# Nanobody design against a Comamonadaceae response regulator

Target, a response regulator from Comamonadaceae: MHLQAYVIEDNPTIRENLVGTLEELTSVRVAGTSATEDEAIGWIEANPDGWDLVIVDLFLKQGSGIHLAERIARRRPSQKIVVFSNYINPSVRKRCAQIGVDAVFDKSTEIDALVDYCAHQCFRIAQAHREAA

Starting nanobody, numbered sequentially along the chain: QVQLQESGGGLVQPGGSLRLSCAASGSNIGDYINGWYRQPPGKQREWVATIGPKGSVFYADSVKGRFAISRDNAKNTVYLQMNDLKPEDTAVYYCNALRRKSLSWGQGTQVTVSS

Predicted structure:
């Protein structure tokens, strides 16, 4: 019943707070984190079936979150890509939708919505596995 | 352990409305993620709507814009407002509640949409 999440965030304080919040308030297990696009790609390529959710910050000091999202856009339908970033506006949301990002959340106003999304995905994934028997 | 009981089902004409209630006891419903599922005749149970512990709501495409999930923590109750009902909405509707690994289901309430 654990959703395996991978978090890409280069601010260590934000990263630690996000991981703690998700694991405390939802059934998410954070399988790993990275601060850069290259680390994230390396992990994802080594673990193609090891994640259900990727949470991406668009603004990374090394690499690009939007480019990362494009590179991993081809995935199984059960795998979700979520953007969690500052300065989300309608243009950014449109670009993310074109790439195939499943949801976009503003760091300053939408942490609660991200938490609820993760909890919802845990619930949906668990039910899907049970019903498929 | 949370215990759930649905009510508010019935027979309604196409285009009509119903409000389902899911009364909880034994625990505070606000600590849970809550959902509505339905089982149409002869089909598998399918997801309808979810409300998260922080209040965000999620809907299946087939009901988006017609159904609204809500929760009243003071009454320990989750609701499903169903508008513009169609014959394909005919099903037994179940509410549920999940916290960590504890999943509870109600017994279901029948909704029938027919002329």
């Amino acid at each position: 019943m654990h959703l395996q999440a991978y978090v890409i965030e280069d601010n260590p304080t934000i990263r630690e707070n996000l991981v703690g919040t998700l694991e405390e308030l939802t059934s998410v297990r954070v399988a790993g984190t990275s601060a850069t696009e290259d680390e994230a790609i390396g992990w994802i390529e080594a673990n193609p079936d090891g994640w259900d959710l990727v949470i991406v910050d668009l603004f990374l000091k090394q690499g690009s979150g939007i480019h990362l999202a494009e590179r991993i856009a081809r995935r199984r339908p059960s795998q979700k890509i979520v953007v969690f970033s500052n300065y989300i506006n309608p243009s950014v949301r449109k670009r993310c939708a074109q790439i195939g990002v499943d949801a976009v959340f503003d760091k300053s106003t939408e942490i609660d919505a991200l938490v609820d999304y993760c909890a919802h995905q845990c619930f949906r994934i668990a039910q899907a596995h049970r019903e498929a028997a | 352990q949370v215990q759930l009981q649905e009510s508010g089902g019935g027979l309604v004409q196409p285009g009509g409305s119903l409000r389902l209630s899911c009364a909880a006891s034994g625990s505070n419903i606000g600590d849970y993620i809550n959902g509505w599922y339905r089982q149409p005749p002869g089909k598998q149970r399918e997801w309808v709507a979810t409300i998260g512990p922080k209040g965000s709501v999620f809907y299946a495409d087939s009901v988006k814009g017609r159904f609204a999930i809500s929760r009243d923590n003071a009454k320990n109750t989750v609701y499903l407002q169903m508008n513009d009902l169609k014959p394909e909405d005919t099903a037994v509707y179940y509410c549920n509640a999940l916290r960590r690994k504890s999943l509870s289901w109600g017994q279901g309430t029948q909704v029938t949409v027919s002329s």

All structures and outcomes here reflect how a computational model sees the interface, and none is a laboratory measurement.

## Position 53 in CDR2

The predicted effect of P53->R on binding is negative. The model cannot settle on a binding pose for either the starting nanobody or this mutant, so no contacts explain the drop. The starting design remains the current lead.

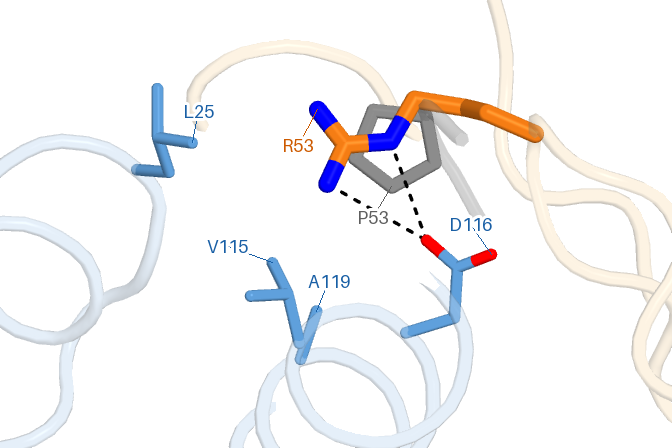
P53->R is shown with the old side chain in gray, the new one in orange, and target residues L25, V115, D116 and A119 in blue. These views use one predicted model apiece and draw its polar contacts as dashes; the text goes by what most predictions agree on, which may be fewer bonds.

The P53->D mutant is classed as reducing predicted affinity, and its pose is also uncertain. Since both charges do worse, the loop may prefer proline's rigidity or its nonpolar ring. P53 stays.

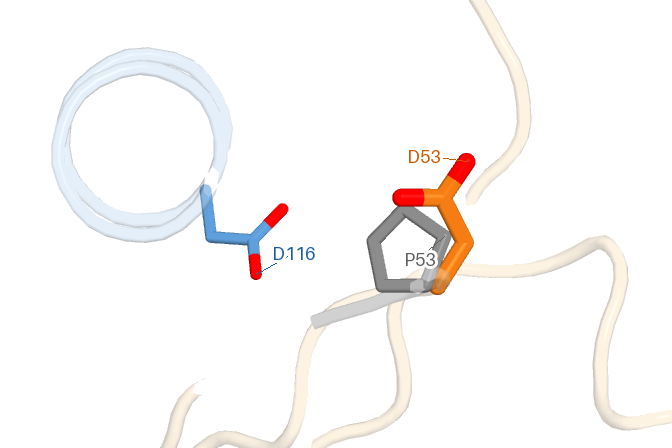
P53->D is shown with target D116, with the old binder laid onto the new pose.

## CDR3 and its neighbors in CDR1 and CDR2

Once L103->H is made in CDR3, the modelled interaction with the target is strengthened. The nanobody now has a defined pose, with H103 grazing target Q127 and R130. Histidine may suit these polar neighbors better than leucine does, though such light contact hardly explains the whole gain. This mutant becomes the current lead.

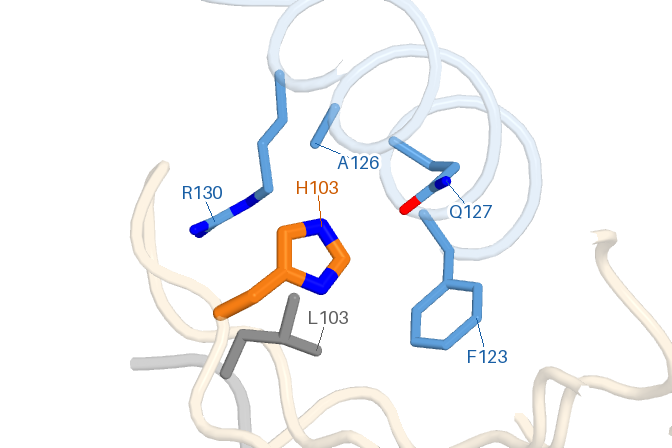
L103->H is shown with target F123, A126, Q127 and R130.

For G35->M/R100->D, the predicted result is a large loss of binding relative to the current lead. In the lead, G35 of CDR1 just brushes target F123, and R100 of CDR3 makes a backbone hydrogen bond to target S27. The mutant has no reliable pose. Methionine adds bulk near the target's ring and aspartate reverses a charge, and either could be responsible.

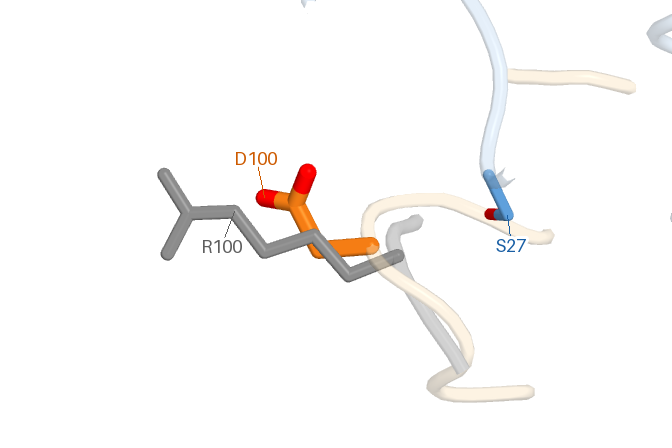
R100->D is shown with target S27, with the mutant laid onto the earlier design's pose.

With G35->Q alone, binding is predicted to be greatly weakened. The light contact with target F123 gives way to an unresolved pose, so a change at binder position 35 is enough to upset the complex. Glycine probably leaves space that a long side chain would fill.

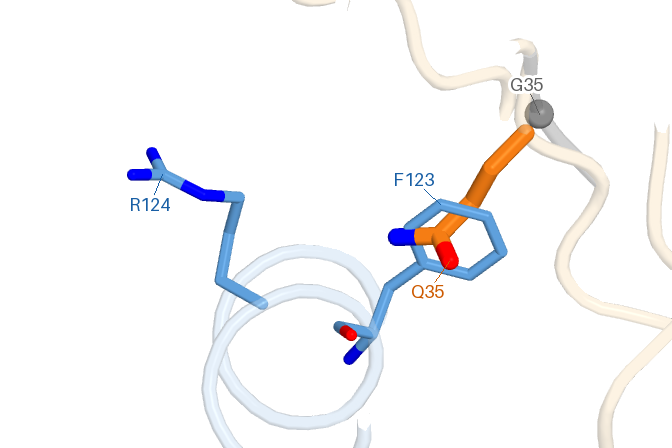
G35->Q is shown with target F123 and R124, with the mutant laid onto the earlier design's pose.

Given G55->I/H103->Y, the mutant is expected to fall short of the current lead in binding. In CDR2, I55 keeps the backbone hydrogen bond that G55 makes to target D116. Y103 rests against target A126 instead of grazing Q127 and R130, and the binder's framework R45 gains contact with target Q127. The added packing does not account for the decline. A branched residue might strain the CDR2 turn, but the two replacements cannot be judged separately.

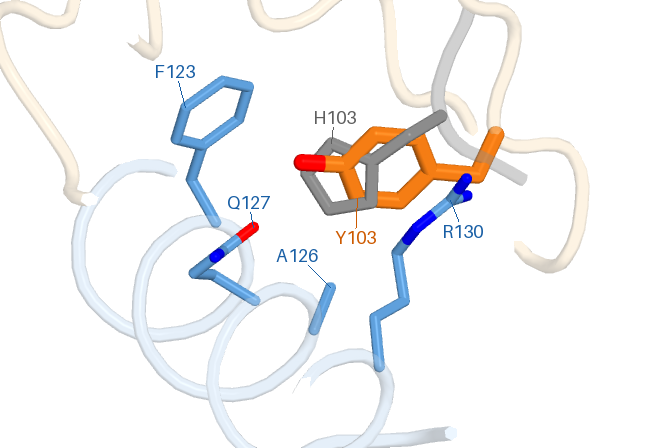
H103->Y is shown with target F123, A126, Q127 and R130.

## Residues facing the target's C-terminal helix

The predicted effect of G52->L on binding is strongly negative. G52 in CDR2 lightly touches target D116, and with leucine there the model no longer places the nanobody with confidence. A bulky side chain may keep the loop from lying close to the helix.

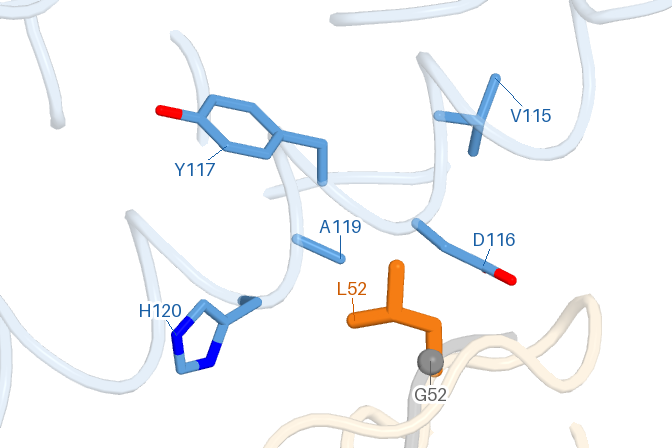
G52->L is shown with target V115, D116, Y117, A119 and H120, with the mutant laid onto the earlier design's pose.

The CDR1 mutant N34->W is classed as roughly neutral for predicted affinity. Tryptophan, like asparagine, only skims target F123, which suggests that this side chain points mostly away from the interface. Elsewhere, binder I33 gains packing against target H120, while binder T50 loses its packing against target F123. The replacement is not carried forward.

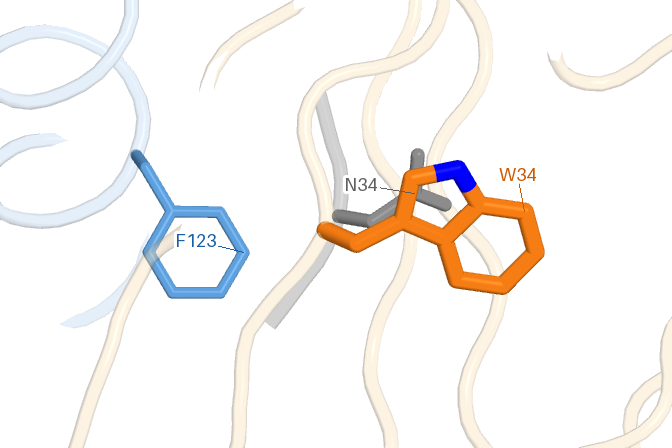
N34->W is shown with target F123.

Once N96->D/L98->E is made in CDR3, the modelled interaction is severely undermined. Both original residues lie against target F123, and the mutant has no dependable pose. Burying two carboxylates beside a phenyl ring would cost them their water without supplying a countercharge. That is a plausible cause, though the share of each replacement is unknown.

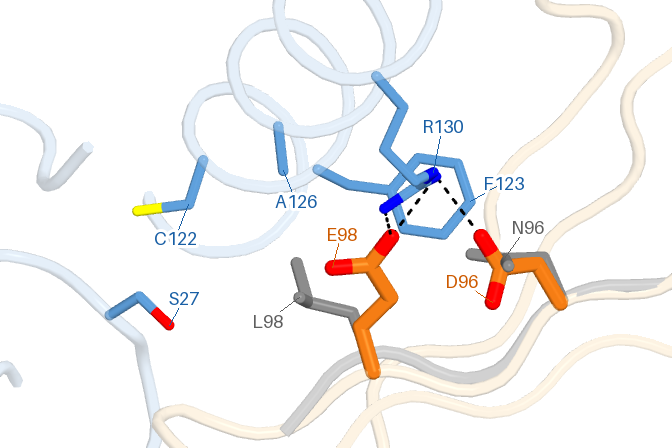
N96->D/L98->E is shown with target S27, C122, F123, A126 and R130.

For G35->L, predicted binding shows a large loss against the current lead, and the pose is again uncertain. Leucine is chemically a good partner for target F123, yet it fares poorly, as do glutamine and the mutant containing methionine. The likely constraint at binder position 35 is therefore size rather than polarity.

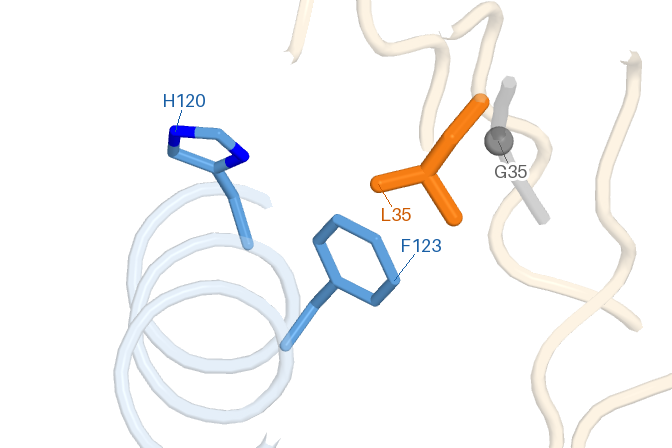
G35->L is shown with target H120 and F123.

With T50->N/S56->R in CDR2, predicted binding is far weaker. In the current lead, T50 hydrogen-bonds to target H120 and packs against both H120 and F123. S56 sits against target D116 and hydrogen-bonds to it through backbone and side chain. The mutant loses its defined pose. Arginine could in principle pair with aspartate, but it may be too long for this spot, and asparagine lacks threonine's methyl group. Either change could do the damage.

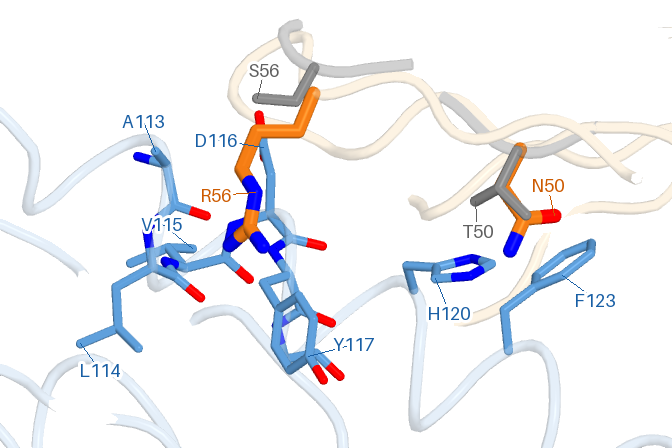
T50->N/S56->R is shown with target A113 through C118, H120 and F123, with the mutant laid onto the earlier design's pose.

Given S56->A/F58->H, the mutant is expected to bind much less well than the current lead, and no clear pose emerges. Alanine removes the hydroxyl that serves target D116. Histidine puts a smaller, more polar ring in place of binder F58, which lies across target D116, Y117 and H120. The loss may come from hydrogen bonding, packing or both.

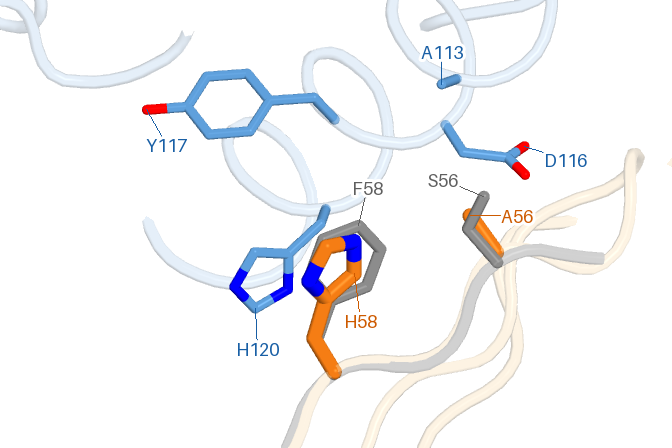
S56->A/F58->H is shown with target A113, D116, Y117 and H120, with the mutant laid onto the earlier design's pose.

The effect of G52->K on binding is predicted to be strongly negative. Glycine's slight contact with target D116 does not turn into a salt bridge that the model can support, because the whole pose becomes uncertain. A complementary charge seems to be of little use where a side chain has no room.

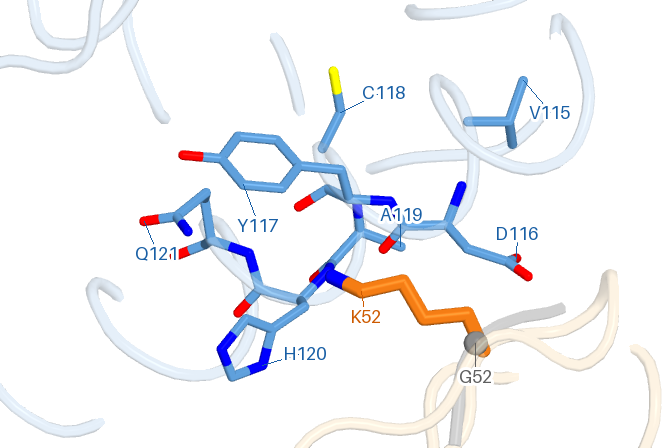
G52->K is shown with target V115 through Q121, with the mutant laid onto the earlier design's pose.

The G52->N mutant is classed as sharply reducing predicted affinity, and it too lacks a settled pose beside target D116. Nonpolar, charged and small polar replacements all do badly here. This suggests that binder position 52 needs glycine's small size or its backbone freedom.

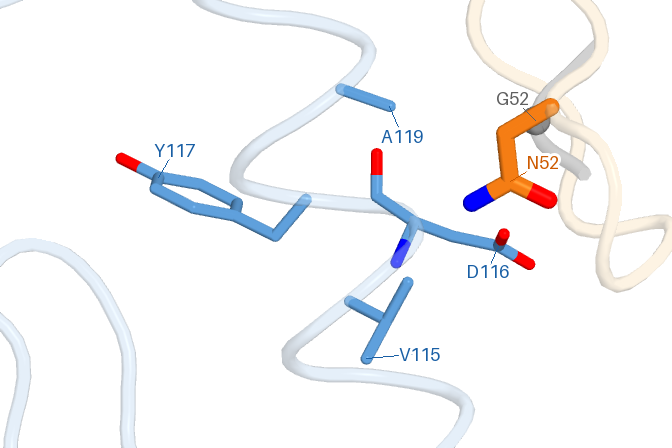
G52->N is shown with target V115, D116, Y117 and A119, with the mutant laid onto the earlier design's pose.

Once I33->N/T50->L is made, the predicted interaction is greatly undermined. In the current lead, I33 of CDR1 packs against target A119 and F123, and T50 supplies a hydrogen bond to target H120. The mutant cannot be placed reliably. Asparagine brings an amide to a nonpolar patch, while leucine adds bulk and removes a hydroxyl. Both mutants that replace T50 do poorly, but neither isolates that change.

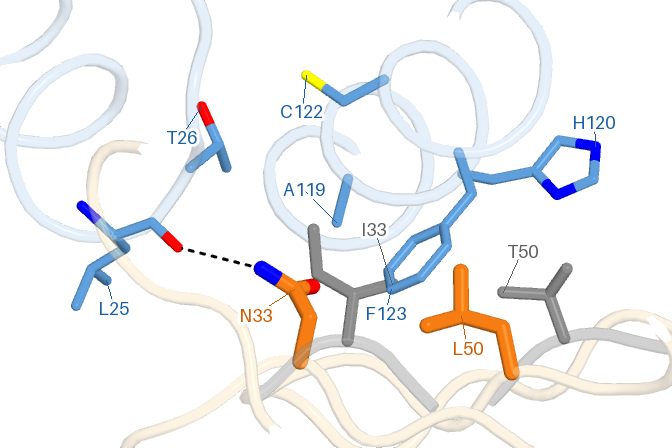
I33->N/T50->L is shown with target L25, T26, A119, H120, C122 and F123.

For I33->T alone, the computed result is a gain in binding over the current lead. T33 packs against target A119 and F123 just as isoleucine does, so the contacts do not explain the improvement. Threonine keeps the beta-branched shape and a methyl group, both absent from asparagine, and its smaller size may fit more easily. This mutant becomes the current lead.

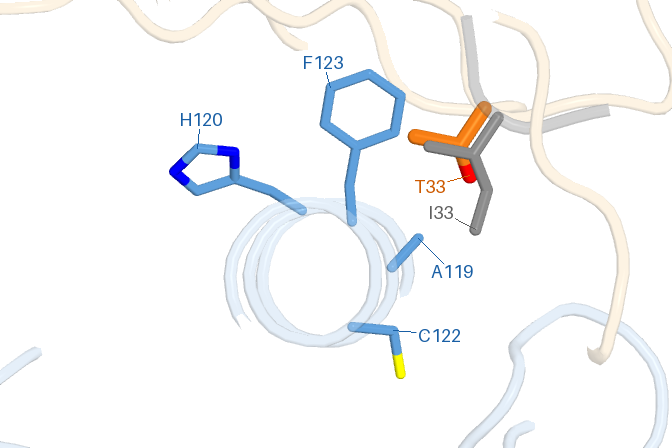
I33->T is shown with target A119, H120, C122 and F123.

## CDR2 and CDR3 at opposite edges of the site

With S56->T/K101->G, predicted binding is greatly improved over the current lead. T56 keeps serine's packing and both kinds of hydrogen bond to target D116, retaining the hydroxyl that alanine and arginine lack. In CDR3, K101 rests against target H2, whereas G101 makes a backbone-to-backbone hydrogen bond with target M1 and a backbone hydrogen bond to target S27. Binder L98 also gains packing against target S27.

Glycine may let CDR3 settle closer to the target, and threonine may steady CDR2. The new contacts are all in CDR3, but neither replacement is tested alone, so the gain belongs to the pair. Both are carried forward.

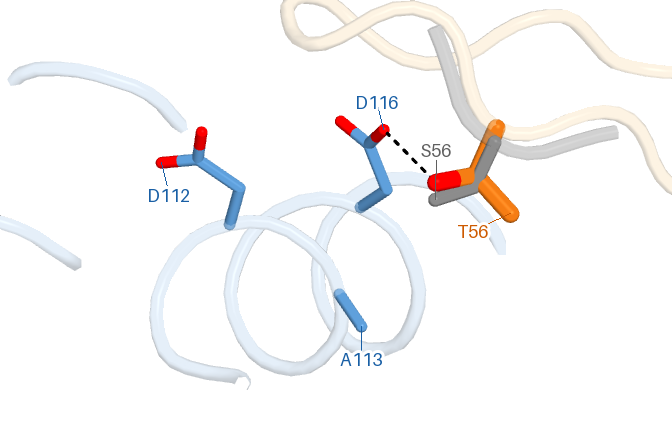
S56->T is shown with target D112, A113 and D116.

## The complete interface

The best design overall carries I33->T/S56->T/K101->G/L103->H. It is predicted to bind far better than the starting nanobody, and its interface is modelled with confidence.

Final sequence: QVQLQESGGGLVQPGGSLRLSCAASGSNIGDYTNGWYRQPPGKQREWVATIGPKGTVFYADSVKGRFAISRDNAKNTVYLQMNDLKPEDTAVYYCNALRRGSHSWGQGTQVTVSS

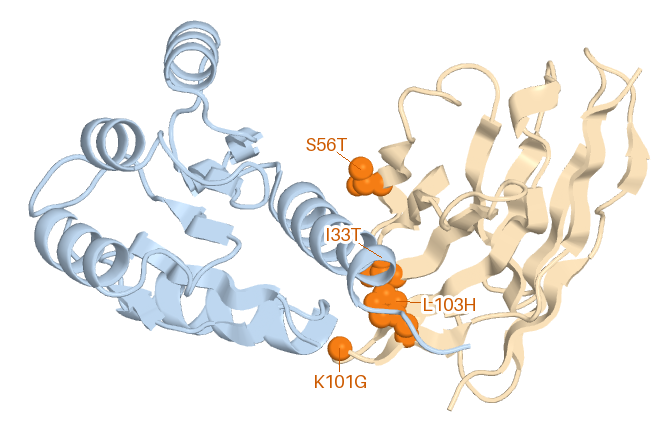
The whole final complex is shown with the target in pale blue, the binder in pale orange, and the side chains that differ from the start as orange spheres.

The predictions favor a binder that surrounds target F123 with uncharged side chains. Binder T33, Y37, W47, T50, N96, L98 and H103 all pack against it. The framework contributes substantially: Y37 hydrogen-bonds to the backbone of target F123, W47 also covers target H120 and R124, and R45 makes a backbone hydrogen bond to target Q127. A compact, branched residue is preferred at binder position 33, and histidine is preferred over leucine at 103.

Target D116 is the main polar anchor. It takes backbone hydrogen bonds from binder K54, G55 and T56, plus a side-chain bond that calls for a small hydroxyl residue at 56. Nearby, binder K54 forms a salt bridge with target D112, P53 rests on target A119, T50 hydrogen-bonds to target H120, and the aromatic F58 spans target D116, Y117 and H120. At the other edge, the models favor a close approach by the CDR3 backbone, with R100 and G101 bonding to target M1, H2 and S27.

The clearest thing to avoid is replacing binder G35 or G52, even with a residue whose chemistry seems to match the target. The predictions also disfavor a charge at binder position 53 and the acidic pair at 96 and 98. Evidence from double mutants argues more tentatively against removing the hydroxyls at 50 and 56 or replacing F58 with a polar ring.